The target is a bacterial HEPN domain-containing protein, possibly one domain of a longer chain. The site is a mostly helical surface with an exposed hydrophobic patch bordered by polar and charged side chains.

Target sequence: MNERDATVRRWLAKAENDLLNIRNNLHAPRVPWDTVCFHAQQAAEKYLKAFLVAQDVPPPRSHDCIALLALCTGHAPKLAALEAACRRLTYFGTASRYPDDLYEPDEEDGRNAFGASLEVQQAILASLKFI

Starting 69-residue minibinder: DEAARLYVELSEALIEPKPDLEKIRRLYRALAEVSDPDSFRAVLSLIRIFVDDEEFLREAERIYRERTQ

The two are predicted to dock like this:
């Protein structure tokens, strides 16, 4: 396994850890939906970065899934279908970051963020043939 | 399409307060029938992360191997 492929696998493993964190949070007596949204956004970010590494593109330091997606679609135009999912993930991630906002994620927001992260996961894994 | 709909349905089943393992198994089997092999890898990965039942995990691995042969 070359260094590039090893780096891709590390990004994928970190994204899977974010999904595992979601699973663990769903077992809590009170589900922290803001944390679910956070890990959903983090998982998607890492899947997108894994794809960029696989294309020999150094992933930018950005946490912006929309910006990361734009780079990915340059290499795989089909990924443009993820735009709506990435916009939802950016919205939910932003809402949970600013405690003086009146908006707090609820169960519906968490479910939508999780679903969006899985749309990203499915498309990225289907595009990465070696895994 | 049907695969996309089933994948969404699976994601919703996985986050229910009391996950219904039989429903999840049925959705996994349905996805095995309709998903191309590359897309089906994502489904197996999700099952590995979210399902603790060893019997189902063994079954899921077997179905995956059969599907990719």
């Amino acid at each position: 396994m070359n260094e590039r492929d090893a780096t891709v696998r590390r990004w994928l493993a970190k994204a899977e850890n974010d999904l595992l964190n979601i699973r663990n949070n769903l077992h809590a007596p009170r589900v922290p939906w803001d944390t679910v949204c956070f890990h959903a956004q983090q998982a998607a970010e890492k899947y997108l970065k894994a794809f960029l590494v696989a294309q020999d593109v150094p992933p930018p330091r950005s946490h912006d899934c929309i910006a990361l997606l734009a780079l990915c679609t340059g290499h795989a135009p089909k990924l443009a279908a993820l735009e709506a999912a990435c916009r939802r993930l950016t919205y939910f991630g932003t809402a949970s970051r600013y405690p003086d906002d009146l908006y707090e994620p609820d169960e519906e927001d968490g479910r939508n963020a999780f679903g969006a992260s899985l749309e990203v996961q499915q498309a990225i894994l289907a595009s990465l043939k070696f895994i | 399409d049907e695969a996309a709909r089933l994948y969404v349905e699976l994601s919703e089943a996985l986050i229910e307060p009391k996950p219904d393992l039989e429903k999840i198994r049925r959705l996994y089997r349905a996805l095995a029938e309709v998903s191309d092999p590359d897309s089906f890898r994502a489904v197996l990965s999700l099952i590995r992360i979210f399902v603790d039942d060893e019997e189902f995990l063994r079954e899921a691995e077997r179905i995956y191997r059969e599907r990719t042969q």

The binder initially laid helices 1 and 3 over target L19, L26, F114 and L118, with target R23 and R111 at the edges. Every structure and verdict here reflects a computer model's reading of the interface, and none was measured in a lab. Mutations are always in the binder, and the baseline is the best design so far.

Trial 1 made A42L in helix 3, where alanine sat against target Q122 and L125 and its backbone hydrogen-bonded to Q121. The predicted effect was negative. No reliable pose emerged, perhaps because leucine needed more room than this close approach allowed.

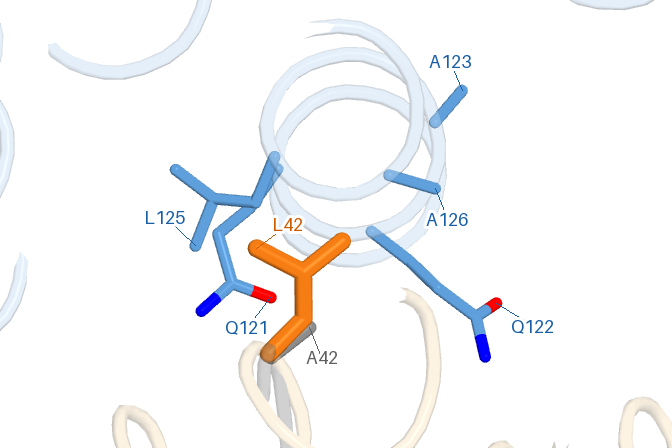
A42L overlaid on the baseline pose near target Q121, Q122 and L125, with the old side chain gray, the new one orange and target residues blue. Dashes in these pictures mark polar contacts in a single prediction; the description keeps to bonds found in a majority of the models.

Trial 2 tested I15E in helix 1, replacing an isoleucine that rested on target L26, R111 and F114. This was computed to be unfavorable, and the binder's placement became uncertain. Even with R111 nearby, a carboxylate probably suited this greasy patch poorly.

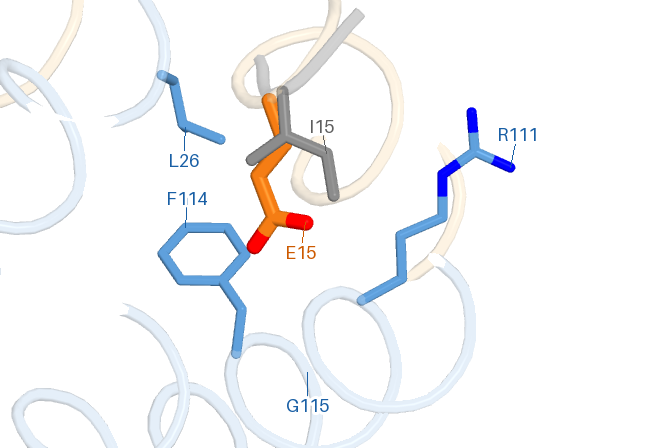
I15E overlaid on the baseline pose, with target L26, R111 and F114.

In trial 3, D38T changed a helix 3 aspartate that touched target A126. The variant underperformed in silico, with no dependable pose. Threonine's branching may have strained the helix, though the contacts offered no explanation.

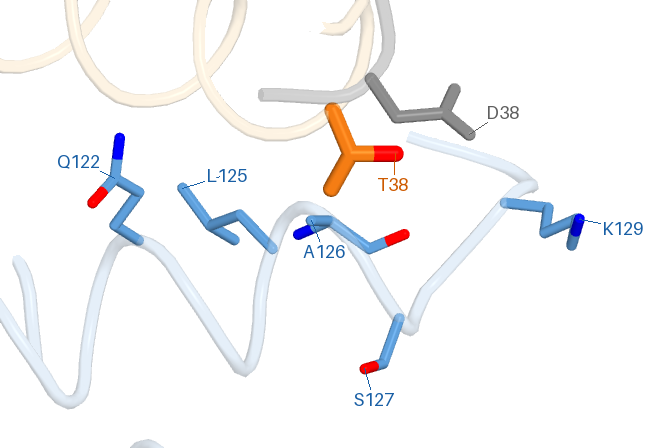
D38T overlaid on the baseline pose, with target L125 and A126.

Trial 4 combined Y7K, L14S and D38Y. In helix 1, Y7 had leaned on target L118 and Q122 and hydrogen-bonded to Q121, while L14 had no lasting contact; D38 had touched A126. The set was predicted to be damaging and could not be placed with confidence. Losing the Y7 ring was one plausible cause among several.

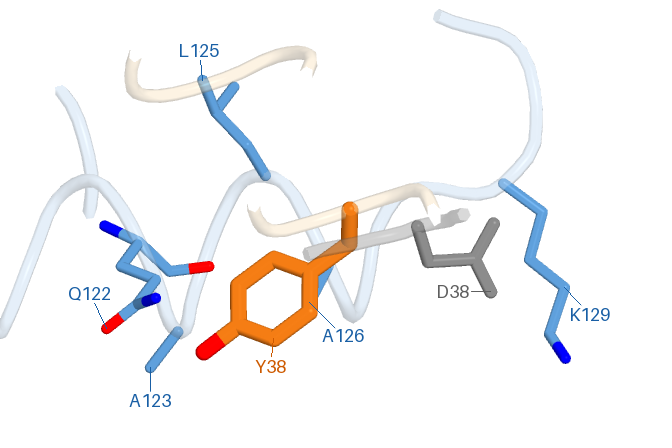
D38Y overlaid on the baseline pose, with target Q122, L125 and A126.

Trial 5 brought E16Q, D38V and F50L. The binder's loop residue E16 had formed a salt bridge with target R111, D38 had met A126, and F50 in helix 3 had covered L19, R23 and F114. This variant was expected to be a weaker binder, and its pose was unresolved. It gave up a charge pair and an aromatic ring together, so the blame could not be divided.

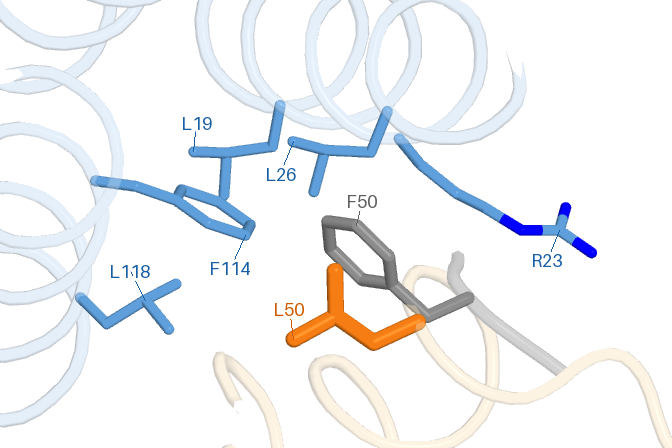
F50L beside target L19, R23 and F114.

Trial 6 changed that ring alone, with F50M at the spot facing target L19, R23 and F114. The mutation was computed to be unfavorable, leaving no trustworthy pose. Flexible methionine may have been a poor substitute for a flat, rigid surface.

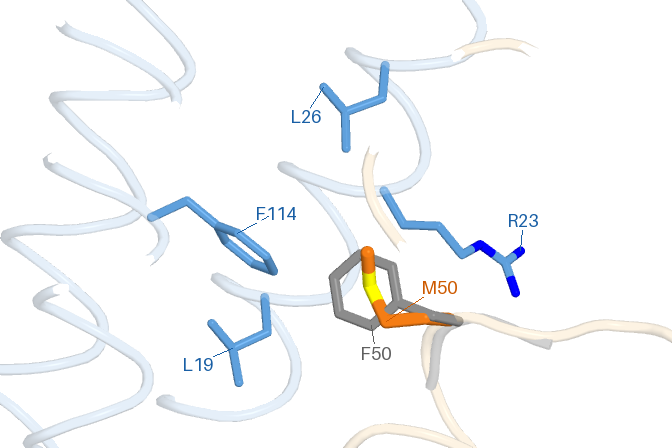
F50M overlaid on the baseline pose, with target L19, R23 and F114.

Trial 7 made I49M, F50Y and D52S. Next to F50, I49 had lain against target E16, L19 and L20, and all three binder residues had engaged R23: I49 by a backbone hydrogen bond, F50 by packing and loop residue D52 by a salt bridge. The predicted effect was negative, with the binding mode undefined. Disturbing the whole cluster around R23 may have been too much.

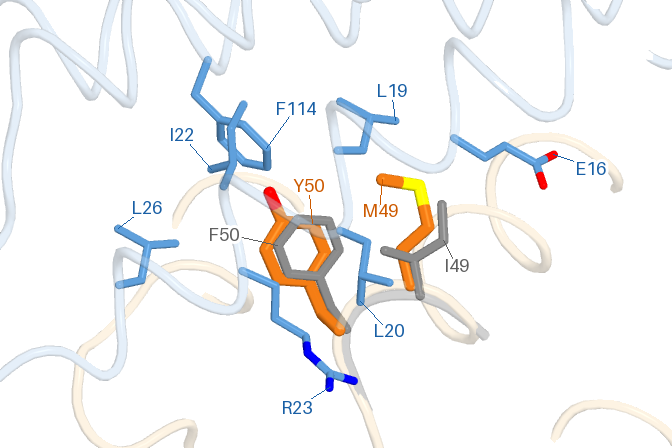
I49M and F50Y overlaid on the baseline pose, with target L19, L20, R23 and F114.

Trial 8 grouped S39L, R41Q and F50R in helix 3. S39 had only grazed target Q122 and A126, R41 had hydrogen-bonded to the backbone of L125, L128 and I131, and F50 had faced L19, R23 and F114. The combination underperformed in silico and lacked a credible pose. Shortening R41 or setting an arginine beside target R23 could each have contributed.

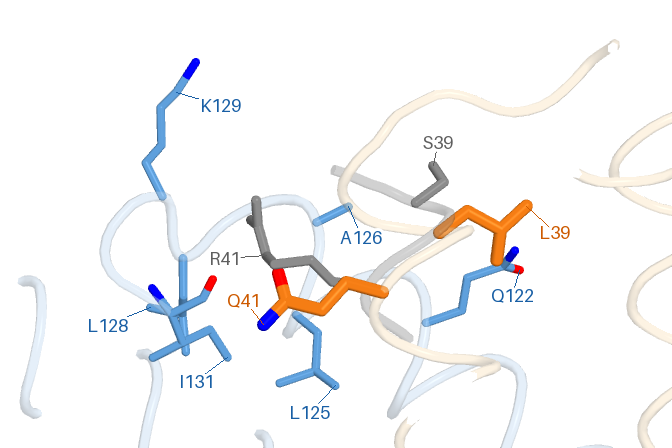
R41Q and S39L overlaid on the baseline pose, with target Q122, L125, L128 and I131.

In trial 9, Y7T replaced the tyrosine touching target L118, Q121 and Q122. It was predicted to be damaging, and no convincing complex formed. Threonine kept a hydroxyl but probably lacked the ring's reach and packing area.

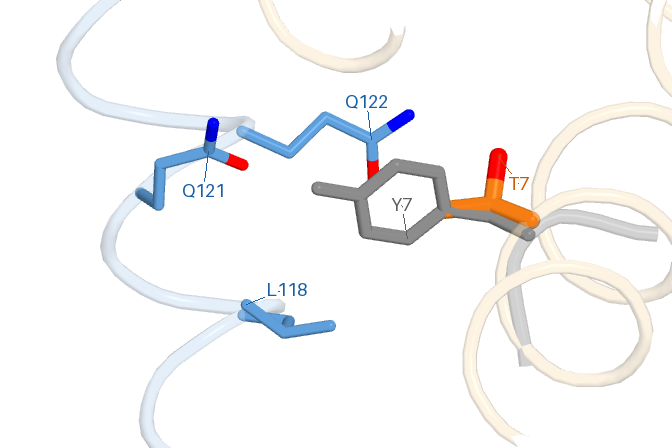
Y7T overlaid on the baseline pose, with target L118, Q121 and Q122.

Trial 10 tried S11A, R41L and I49L. S11 in helix 1 had touched target F114 and L118, R41 had held the backbone around L128, and I49 had met E16, L19 and L20. The result was expected to be a weaker binder, again without a settled pose. Leucine's side chain could not supply R41's hydrogen bonds, though that was only one possible cause.

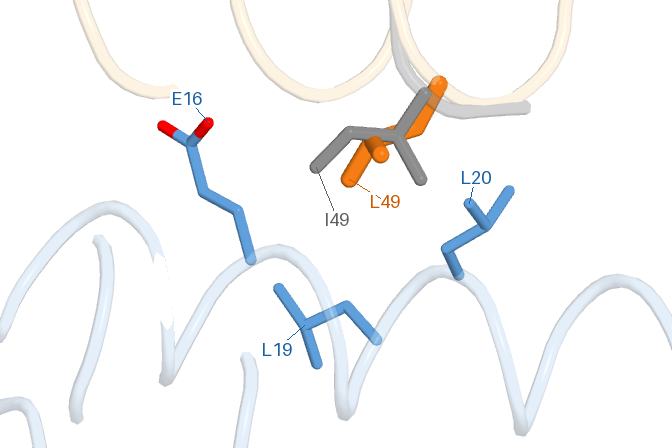
I49L beside target E16, L19 and L20.

Trial 11 made Y28F in helix 2, at a position with no consistent target contact. The predicted effect was strongly positive, and this became the baseline. F28 stayed off the target too, but binder I15 gained contacts with target R23 and H27, and binder P17 reached H27. Meanwhile I15 lost target R111, and Y7 and L46 lost L118. Removing the hydroxyl may have improved the binder's internal packing, since no direct contact explained the gain.

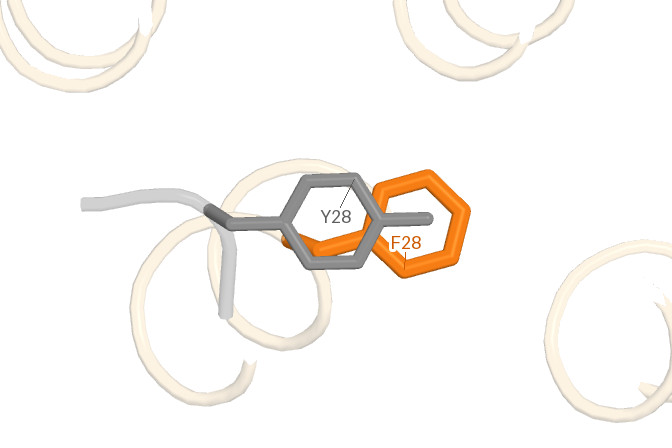
Y28F, with no target residue close enough to draw.

Trial 12 added S11A, I24Q and L44M. S11 now only brushed target L118, while I24 in helix 2 and L44 in helix 3 had no steady contacts. The trio outperformed the baseline in silico and was carried forward. A11 settled against target F114 and L118, while Q24 and M44 stayed out of contact. Binder E16 regained its salt bridge to target R111, S45 hydrogen-bonded to Q121, and R41 gained the A126 backbone while losing its packing on I131. Alanine plausibly suited the hydrophobic patch, but S11A was never isolated and had also appeared in the unfavorable trial 10.

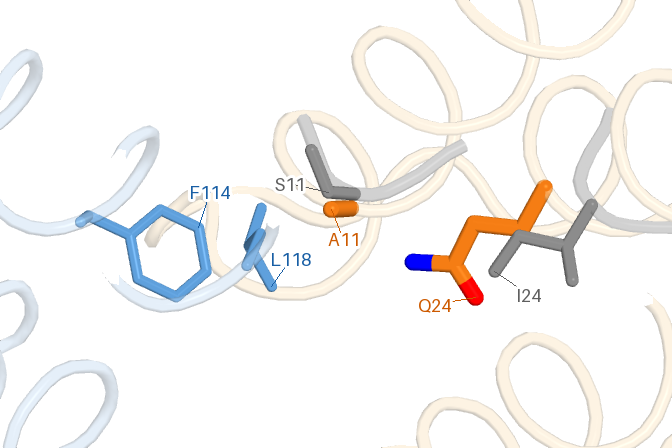
S11A and I24Q, with target F114 and L118.

Trial 13 tested R41E, reversing the charge of the residue bonded to the backbone of target L125, A126 and L128. This was computed to be highly unfavorable, and the pose was no longer reliable. Like the glutamine and leucine tried earlier, glutamate lacked arginine's long, positively charged donor group, which probably suited the backbone carbonyls at this helix end.

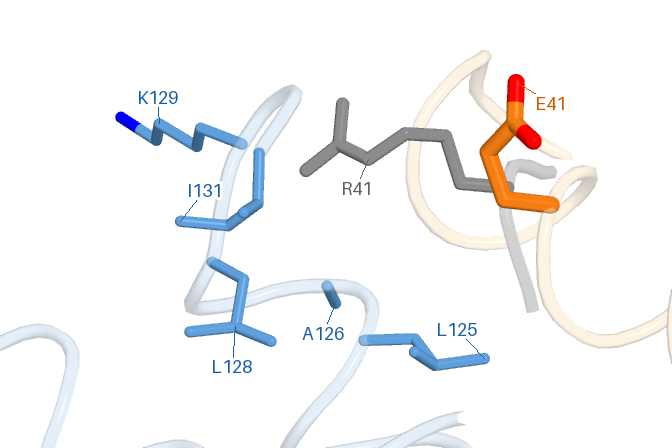
R41E beside target L125, A126 and L128.

Trial 14 made A60I in helix 4, where alanine had no regular contact with the target. The mutation was predicted to be highly advantageous and joined the baseline. I60 made no steady contact either, yet binder L14 reached target F114, and I15 picked up W33 and R111. Contacts from binder A11 to target L118, I15 to R23 and P17 to H27 disappeared. The larger side chain may have filled out the core and shifted helix 1.

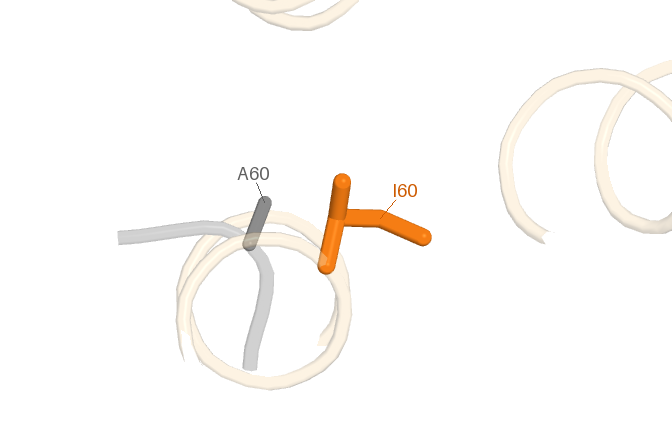
A60I, with no target residue near enough to show.

In trial 15, I15L swapped in an isomer at the position nestled among target L26, W33, R111 and F114. The variant was expected to be a much weaker binder. L15 kept L26, R111 and F114 and added a backbone hydrogen bond to R111, but missed W33. Binder Y7 also lost target L118, and binder E16 lost both its R111 salt bridge and a like-charge approach to E107. Together with I15E, this suggested that shape mattered as well as hydrophobicity.

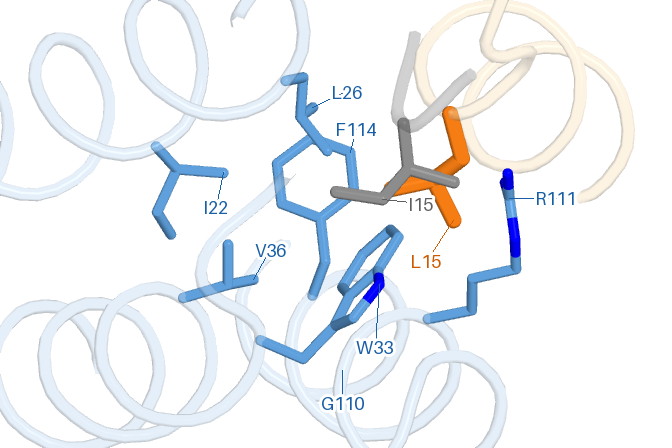
I15L among target L26, W33, R111 and F114.

Trial 16 tried D38S at the aspartate touching target A126. It was predicted to be tolerated, with essentially no change, so the baseline stayed. Serine kept the A126 contact, suggesting the charge was dispensable. The earlier D38T had been tested on a different baseline, which limited comparison.

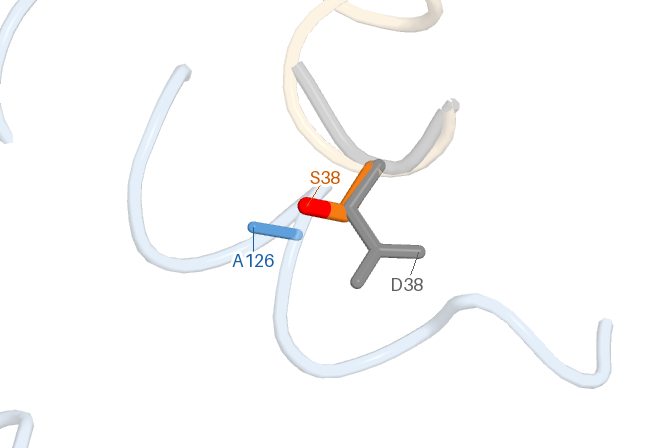
D38S beside target A126.

The best design came from trial 14 and carried S11A, I24Q, Y28F, L44M and A60I. It far outperformed the start in silico, with a confidently modelled interface.

Final sequence: DEAARLYVELAEALIEPKPDLEKQRRLFRALAEVSDPDSFRAVMSLIRIFVDDEEFLREIERIYRERTQ

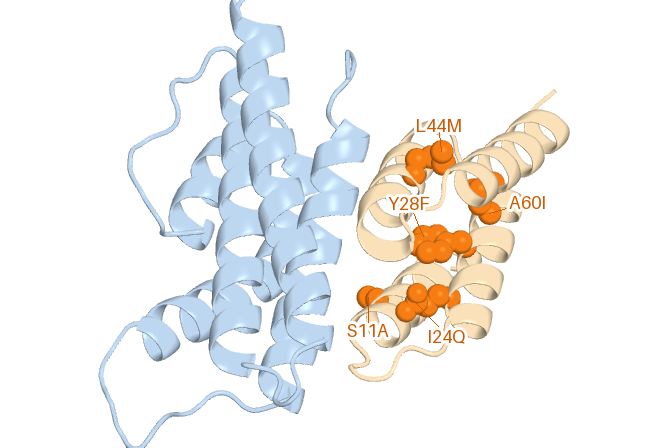
The final complex, with the target pale blue, the binder pale orange and side chains that differ from the start as orange spheres.

For this target, the predictions favored hydrophobic coverage with closely fitted shapes: binder I15 among target L26, W33 and F114, F50 against R23 and F114, and Y7 across L118 and Q122. Binder L14, P17, L46 and I49 extended that surface, though none was tested alone. The preferred design also kept R41 for the target backbone at L125 and L128, an acidic residue at 16 for R111, and a small residue at 42. Position 38 accepted aspartate or serine.

The predictions argued against acid at binder positions 15 or 41, leucine at 15 or 42, and giving up the rings at 7 or 50. Lessons from the first ten trials are tentative, since every variant lost its pose and the starting design may simply have been fragile. The largest computed gains came from F28 and I60, outside the interface, so the predictions also favored more hydrophobic side chains there, probably to support the binder's own fold.